A two-helix minibinder on a methyltransferase-related protein, change by change

The target was a methylated-DNA-protein-cysteine methyltransferase related protein from Bacillales, possibly one domain of it: MEDFTERVVTILKEVPAGTVASYGQIARLAGNPRAARQVARVLHSMSRKHGIPWHRIVSAKGEIVIRNGEAAFEQEERLLEEGVPVIAGKRVDMERYKWDPGNDELPPHTR

The binder was an 80-residue minibinder, and the first reference was this sequence: MTREELKAKVEFAAGIYLYFVGRLAEGKLELREIVRRYLSGEASAEDVEKMINVVEFQEMVVKRQGRKLREAIRALEASQ

Predicted complex (target, then binder):
């Protein structure tokens, strides 16, 4: 059985380019809907790993909430490169860009 | 790649480049304000240093996006 951290990492890798997910959404999908802060800690500790799409995770309101100014700007850059606009340097339109896994978290490209 | 697809890539890269030019301009104005506050005793030297680091990072992003725009232009030119 995978622990929560392993489930979070697995789910993070499924967030498709051109979409975003909230910390709470990832926590819910990983099996603990109250663990959004734990998701944030996993992202922080995993920032050194290649291939983790940390930049696709925003607040429920769509805000870039990383406190480090350089990392926040890098998140903005990576989102823009994937075609996700960042309004006022801070916010993504969640109604339009929030990841919707639809039928039970279908992976975007794992076939 | 078709010529129309190459034109679209130039337009996309230019949009991203110009967006970050604007963000850099905003960062420079922010730095000027933080320096003013530092000189009046309302901000610390650390506040100024952090903002300098942010602006320098913004400059690096603008340069990177400028290179991507140039690459897109060269690809379109090579197709003519």
């Amino acid at each position: 059985m995978e622990d929560f951290t392993e489930r979070v990492v697995t789910i993070l890798k499924e967030v498709p380019a051109g979409t975003v997910a909230s910390y709470g959404q990832i926590a819910r999908l990983a099996g603990n809907p109250r663990a959004a802060r734990q998701v944030a800690r996993v992202l922080h500790s995993m920032s050194r790993k290649h291939g983790i799409p940390w930049h696709r995770i925003v607040s429920a309101k769509g805000e870039i909430v990383i406190r480090n100014g350089e990392a926040a700007f890098e998140q903005e850059e990576r989102l823009l490169e994937e075609g996700v606009p960042v309004i006022a340097g801070k916010r993504v339109d969640m109604e339009r860009y929030k990841w919707d896994p639809g039928n039970d978290e279908l992976p975007p490209h794992t076939r | 790649m078709t010529r129309e697809e190459l034109k679209a890539k130039v337009e996309f890269a230019a949009g991203i480049y110009l967006y970050f030019v604007g963000r850099l301009a905003e960062g420079k104005l922010e730095l000027r304000e933080i320096v003013r506050r530092y000189l009046s005793g309302e901000a610390s030297a650390e506040d100024v240093e952090k903002m300098i680091n942010v602006v320098e990072f913004q400059e690096m992003v603008v340069k990177r996006q400028g290179r991507k725009l140039r690459e897109a232009i060269r690809a379109l030119e090579a197709s003519q």

The site was a target helix running from E70 to E81, plus nearby loop residues such as G83, V86 and G89. It was strongly acidic, with E70, E74, E76, E77 and E81, but F73 and L80 gave it greasy patches. Two binder helices covered it. From helix 1, I16, Y19, F20 and R23 reached the target; from helix 2, V54, F57, Q58, V61, R64, Q65 and K68 did. Binder R23, R64 and K68 formed salt bridges with target E76, E77 and E81 respectively.

Nothing here was measured in a laboratory: the structures were modelled, and each effect was called from a structure prediction model's own confidence in the interface. Each candidate was compared with the reference, meaning the best design so far.

1. The first candidate carried R23Q + V54Y + Q58H. In the reference, R23 on helix 1 paired with E76 and lay against F73 and G89, while V54 and Q58 on helix 2 touched G69 and F73. The R23Q + V54Y + Q58H variant was predicted to bind the target far worse. None of the three new side chains was placed reliably. Losing arginine's positive charge beside E76 may have contributed, but the three changes cannot be separated. The reference stayed as it was.

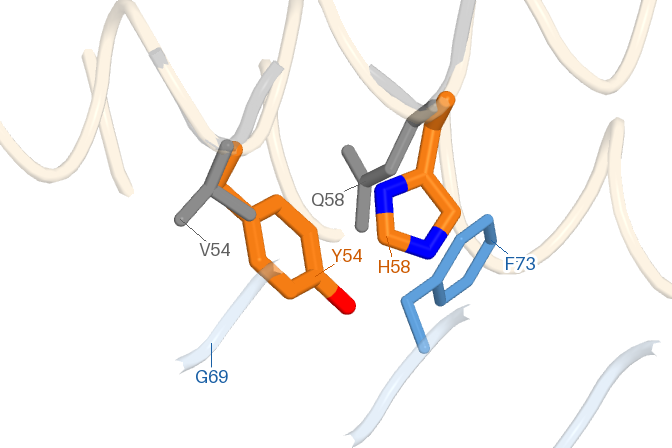
Close-up of V54Y and Q58H laid onto the earlier design's pose, with old side chains gray, new ones orange, and target residues G69 and F73 blue. The close-ups each come from a single predicted structure, whose polar contacts are dashed; the text follows the consensus of the predictions, so the two can differ.

2. Next came Y19F + N53Q. Y19, on helix 1, hydrogen-bonded to E76 and to the backbone of V86, and also rested on L80. N53, on helix 2, was only marginally near E70. With Y19F + N53Q in place, the binder was predicted to hold the target far more loosely, and neither new side chain had a dependable position. Phenylalanine lacks tyrosine's hydroxyl, so the lost hydrogen bonding is a plausible cause, though N53Q came along with it. The reference was kept.

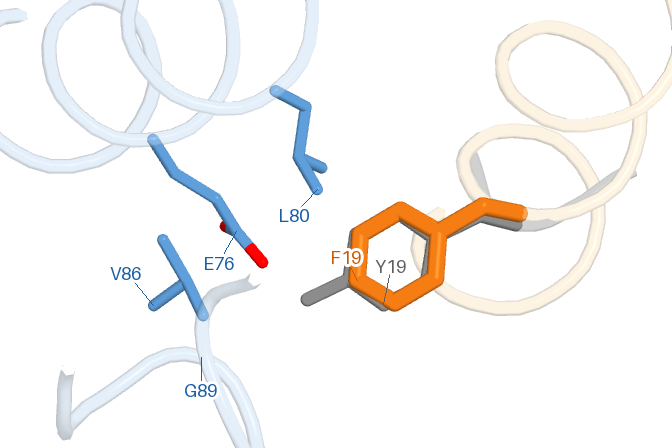
Close-up of Y19F, with target residues E76, L80, V86 and G89.

3. This candidate combined Y19H + V61R. Y19 had the contacts just described, and V61 on helix 2 sat against F73 and E77. Introduce Y19H + V61R and what you got was a predicted decline in binding, a plain one rather than a collapse. The model could not settle either new side chain, so the contacts do not explain the result, and neither change can be singled out. The reference did not move.

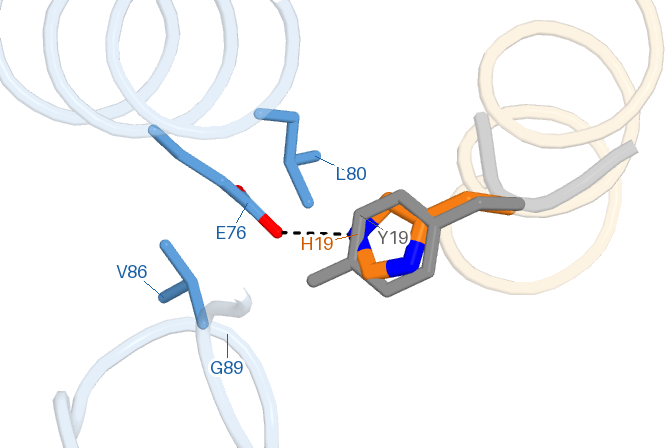
Close-up of Y19H, with target residues E76, L80, V86 and G89.

4. Here a single change, I34T, fell on helix 1 at a position with no steady contact to the target. The I34T variant was predicted to bind the target about as well as the reference. T34 made no steady contact either, which fits a residue away from the interface. The change was not carried forward.

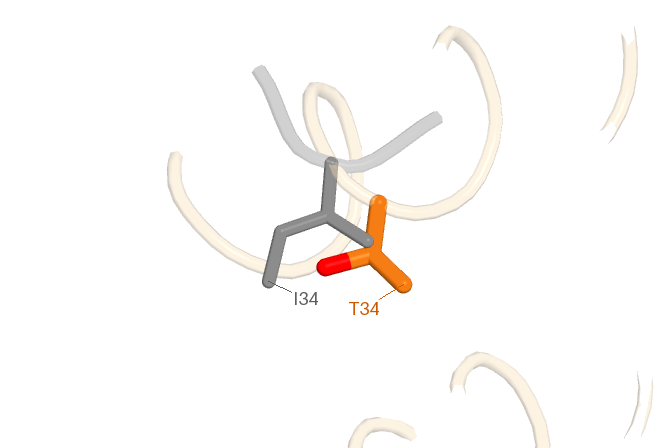
Close-up of I34T, where no target residue is close enough to be drawn.

5. Then came R23H + F57N + R64K. R23 paired with E76, F57 on helix 2 lay across E70, F73 and E74, and R64 on the same helix paired with E77. With these three changes made, the binder was expected to bind far more loosely. No new side chain was confidently placed. Asparagine is smaller and more polar than phenylalanine, a poor substitute beside F73, but the trio hides any individual effect. The reference remained.

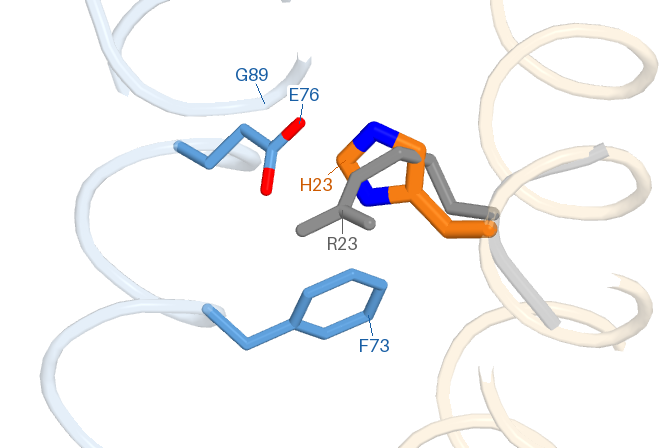
Close-up of R23H laid onto the earlier design's pose, with target residues F73, E76 and G89.

6. The following candidate was R23H + F57N, the same pair without R64K. The old contacts were again R23's with E76, F73 and G89, and F57's with E70, F73 and E74. Introduce R23H + F57N and the prediction was a large decline in binding. Both placements were again unreliable. So R64K was not needed for a large loss; the pair sufficed, perhaps because it gave up both a firm positive charge and a large aromatic ring. The reference was unchanged.

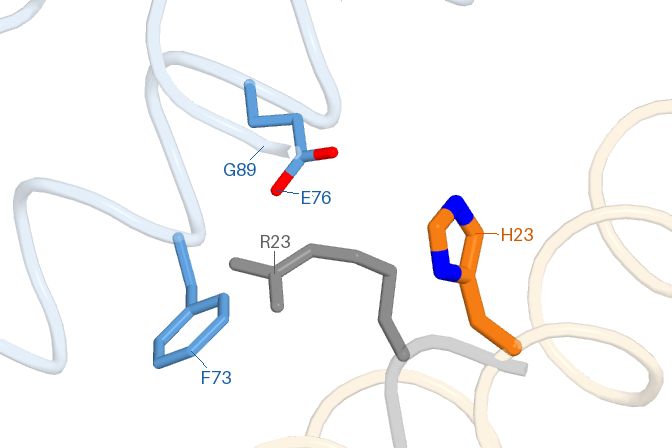
Close-up of R23H, with target residues F73, E76 and G89.

7. This one carried Y19R + F57E + K68A. Y19 bonded to E76 and the V86 backbone, F57 covered E70, F73 and E74, and K68 near the end of the helix 2 contact paired with E81. The Y19R + F57E + K68A variant was predicted to bind the target far worse, with all three replacements poorly resolved. A glutamate at 57 would bring negative charge towards E70 and E74, a likely penalty, though not one isolated here. The reference stood.

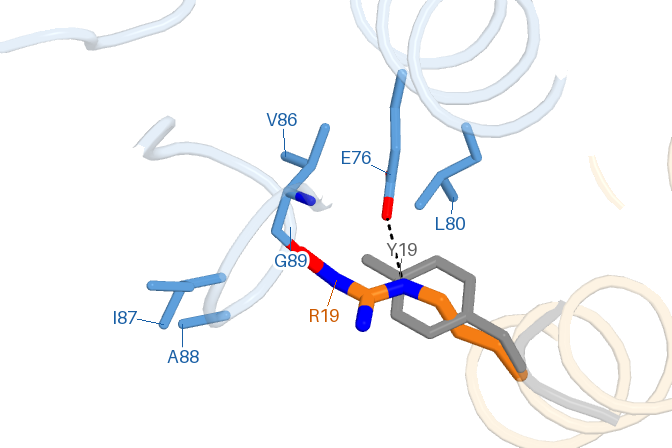
Close-up of Y19R, with target residues E76, L80, V86, I87, A88 and G89.

8. Candidate 8 was Y19H + F57Y + Q58F. Y19 touched E76, L80 and V86; F57 touched E70, F73 and E74; Q58 touched F73. With the three changes in place, the binder was predicted to bind more tightly, a plain gain. H19 kept a hydrogen bond to E76 and its contact with L80, Y57 stayed on E70 and F73, and F58 lay on F73. Some contacts of R23 and V54 were lost. An aromatic F58 beside F73 is a reasonable source of the gain, but credit belongs to the trio. All three changes entered the reference.

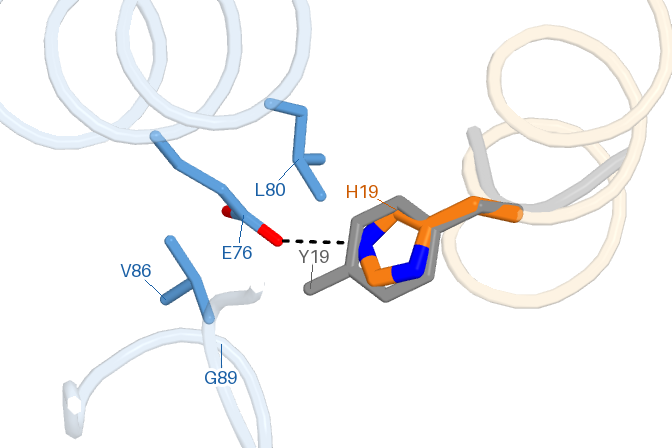
Close-up of Y19H, with target residues E76, L80, V86 and G89.

9. From that new reference, Y57H was tried alone. Y57 lay against E70 and F73. Introduce Y57H and what you got was a large predicted decline in binding. H57 had no trustworthy position. Histidine is aromatic too, but smaller and more polar than tyrosine, which may cover F73 less well. Y57 stayed.

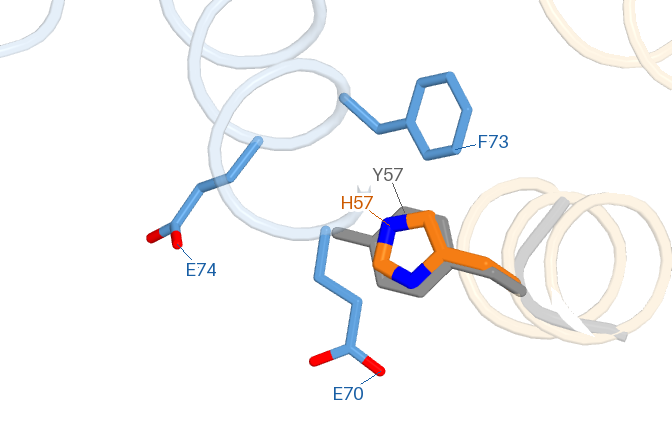
Close-up of Y57H, with target residues E70, F73 and E74.

10. Next was A14Q + V54A. A14, on helix 1, had no steady target contact, while V54, on helix 2, now rested on F73. The A14Q + V54A variant was predicted to bind the target better, again by a plain margin. Q14 still touched nothing steadily, and A54 kept the contact with F73. These contacts do not account for the gain, nor do they say which change brought it. Both were carried into the reference.

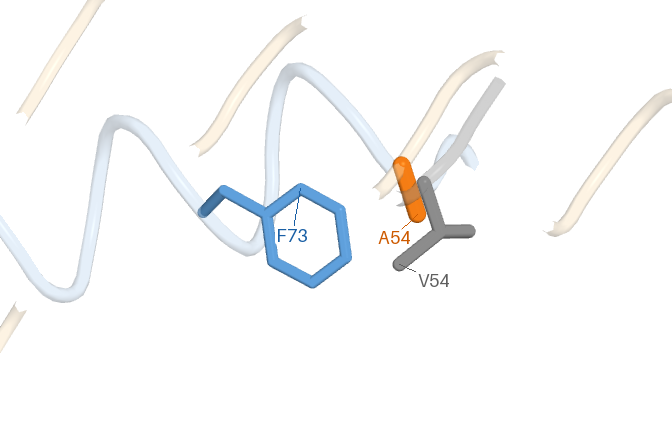
Close-up of V54A, with target residue F73.

11. This candidate paired Y57T + K68R. Y57 lay on E70 and F73, and K68 formed a salt bridge with E81. With Y57T + K68R made, the binder was predicted to bind far more loosely. T57 reached only F73, while R68 paired with both E77 and E81. The extra charge pairing evidently did not rescue the design, and the loss of tyrosine's large ring is the likelier weakness. The reference was retained.

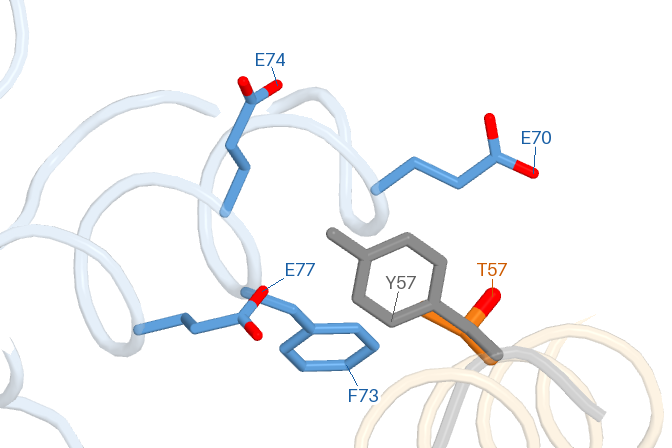
Close-up of Y57T, with target residues E70, F73, E74 and E77.

12. Then R23E, by itself. R23's remaining contact was its salt bridge with E76. Introduce R23E and the prediction was a steep decline in binding. E23 now sat close to E76 with the same negative charge, and like charges repel, which probably explains the loss. R23 was kept.

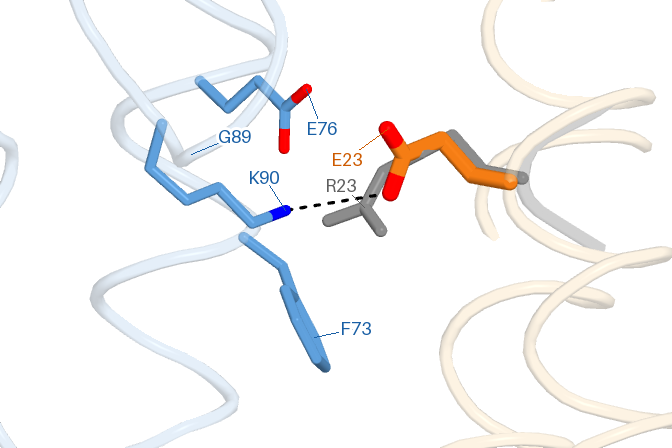
Close-up of R23E, with target residues F73, E76, G89 and K90.

13. A similar charge reversal followed on helix 2: R64E, where R64 had paired with E77. The R64E variant was predicted to bind the target far worse. E64 could not be placed with confidence, but trading a positive partner of E77 for a negative one offers a simple reason. R64 stayed in the reference.

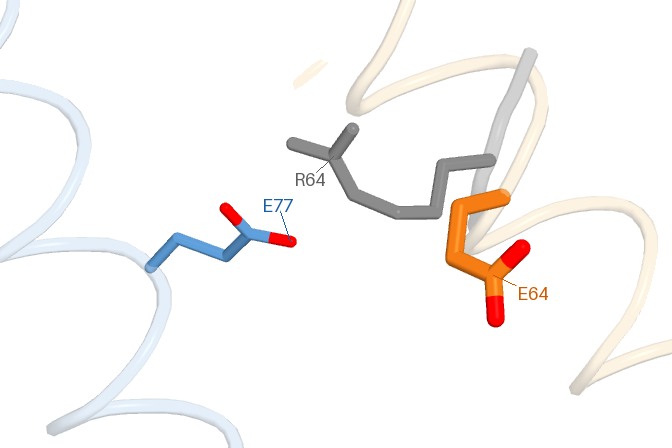
Close-up of R64E, with target residue E77.

14. Candidate 14 was V61A alone. V61, in the middle of the helix 2 contact, rested on E77. With V61A in place, the binder was predicted to bind much more tightly. A61 itself made only marginal contact with E77, but Y57 gained a hydrogen bond to that same glutamate, while F20 lost its contact with E76. The smaller alanine may have left room for the Y57 bond. Since nothing else was changed, V61A gets the credit, and it joined the reference.

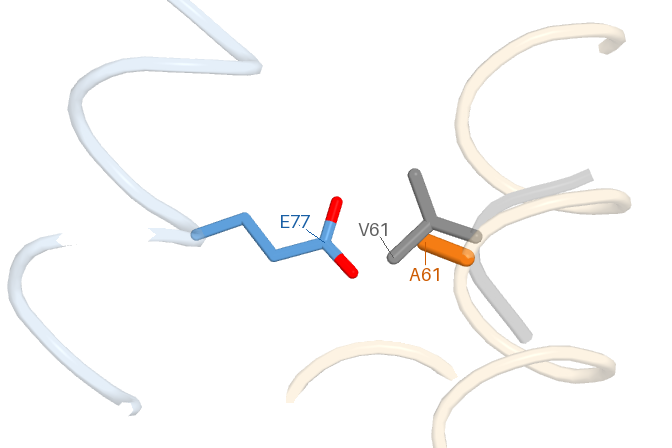
Close-up of V61A, with target residue E77.

15. R64 came up again, this time as R64H, with the old salt bridge to E77 at stake. Introduce R64H and what you got was a large predicted decline in binding. H64 kept a hydrogen bond to E77, and F20 regained contact with E76, yet neither compensated. Histidine is mostly uncharged at neutral pH, so it is likely a weaker partner for glutamate. The arginine was retained.

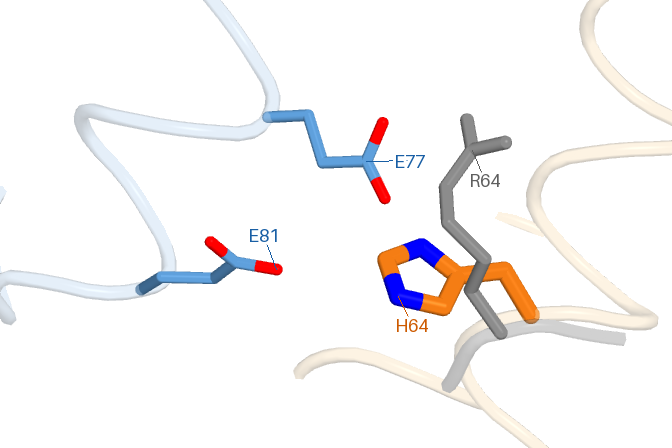
Close-up of R64H, with target residues E77 and E81.

16. The next candidate was Y57R + K68R. Y57 covered E70 and F73 and bonded to E77; K68 paired with E81. The Y57R + K68R variant was predicted to bind the target far worse, and neither arginine had a reliable position. Arginine has the charge to suit nearby glutamates but no aromatic ring for F73, which may be what cost the design. The reference did not change.

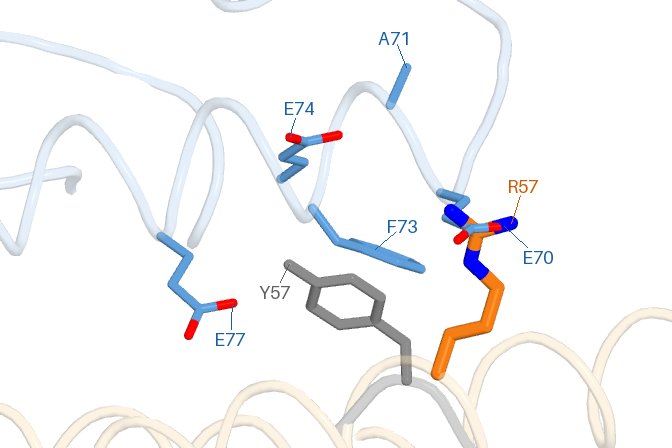
Close-up of Y57R laid onto the earlier design's pose, with target residues E70, A71, F73, E74 and E77.

17. Here three aromatic positions changed together: F12L + Y57F + F58Y. F12, on helix 1, lay against E81 and G83; Y57 held E70, F73 and E77; F58 sat on F73. With all three made, the binder was predicted to bind far more loosely. L12 only grazed L80 and E81, F57 and Y58 both touched F73, and F20 regained E76. Without its hydroxyl, residue 57 lost the hydrogen bond to E77, a probable factor among three. None was carried forward.

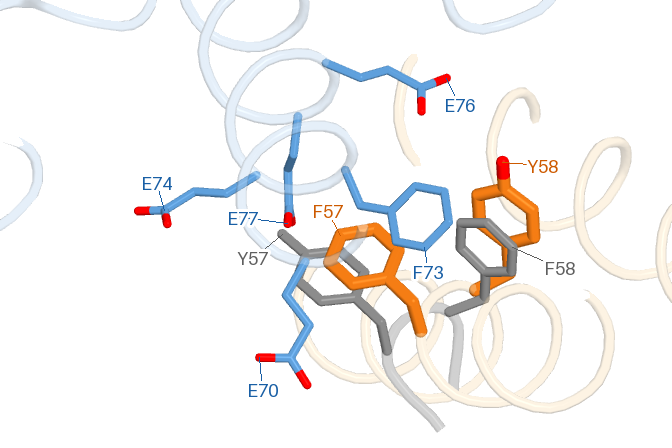
Close-up of Y57F and F58Y, with target residues E70, F73, E74, E76 and E77.

18. Y57H returned, now tested on the reference that included V61A. Y57 again had its contacts with E70 and F73 and its bond to E77. Introduce Y57H here and the prediction was once more a large decline in binding. H57 kept only F73, while F20 picked up E76. The smaller histidine probably could not replace tyrosine's combined contacts. Tyrosine remained.

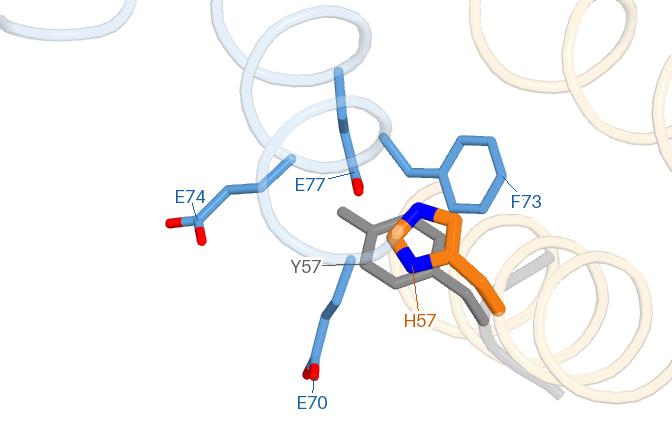
Close-up of Y57H, with target residues E70, F73, E74 and E77.

19. Candidate 19 was K68H, a single change to the lysine that paired with E81. The K68H variant was predicted to bind the target about as well. H68 was only marginally in contact with E81, so the salt bridge appeared to add little in this setting. The reference kept its lysine.

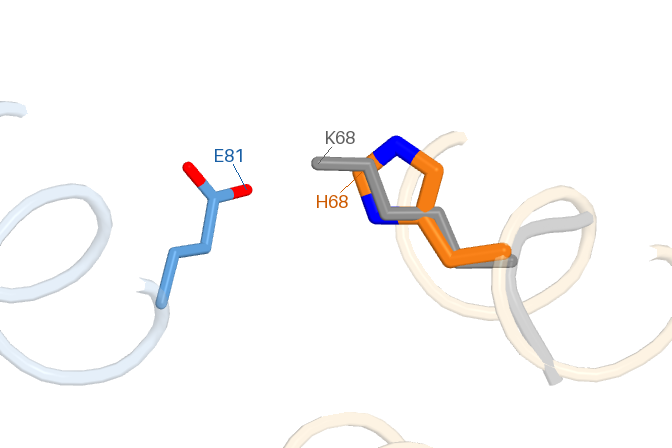
Close-up of K68H, with target residue E81.

The best design overall was therefore the reference set by candidate 14, carrying A14Q, Y19H, V54A, F57Y, Q58F and V61A, and predicted to bind far better than the starting design: MTREELKAKVEFAQGIYLHFVGRLAEGKLELREIVRRYLSGEASAEDVEKMINAVEYFEMAVKRQGRKLREAIRALEASQ

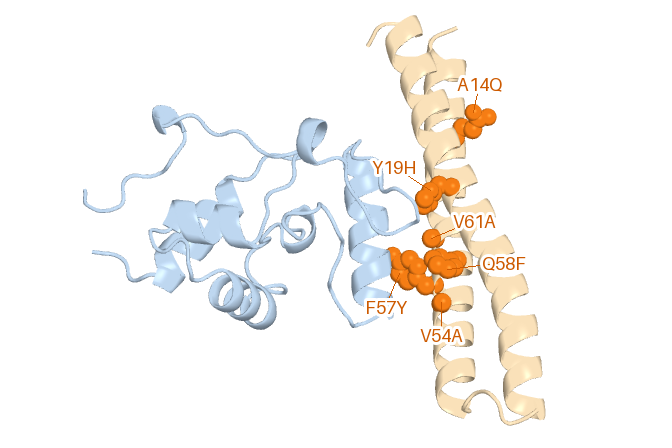
The whole final complex, with the target pale blue, the binder pale orange, and the side chains that differ from the start as orange spheres.

So what does this target want from a binder? The predictions favor a surface that is both greasy and positively charged, with each feature in its place.

The most demanding position was 57. Tyrosine there covered F73 and E70, and could also bond to E77. Histidine failed alone in two backgrounds, and every candidate with asparagine, glutamate, threonine or arginine did badly, though always alongside other changes. Phenylalanine served in the starting design but sat in a losing trio later, so the value of the hydroxyl is likely rather than proven. Next to it, position 61 favored a small side chain: alanine clearly beat valine in the predictions.

Positions 23 and 64 call for arginine, facing E76 and E77. Glutamate at either was heavily penalized, and histidine at 64 was not enough. Position 68 was more forgiving, since lysine and histidine came out level.

Other lessons are softer. Phenylalanine at 58 and histidine at 19 arrived together in an improved design, and histidine at 19 also appeared in a weaker one, so neither has been judged alone. Alanine at 54 kept contact with F73, but its share of the gain is unknown. F12, I16, F20 and Q65 also touch the target in the best model; of these only F12 was changed, and only in company.

What to avoid, then, is negative charge facing this acidic helix, and small or strongly polar replacements for the aromatic ring over F73. Extra positive charge is no cure-all either: added arginines did not make up for a missing tyrosine at 57. All of this remains a set of predictions, awaiting a test at the bench.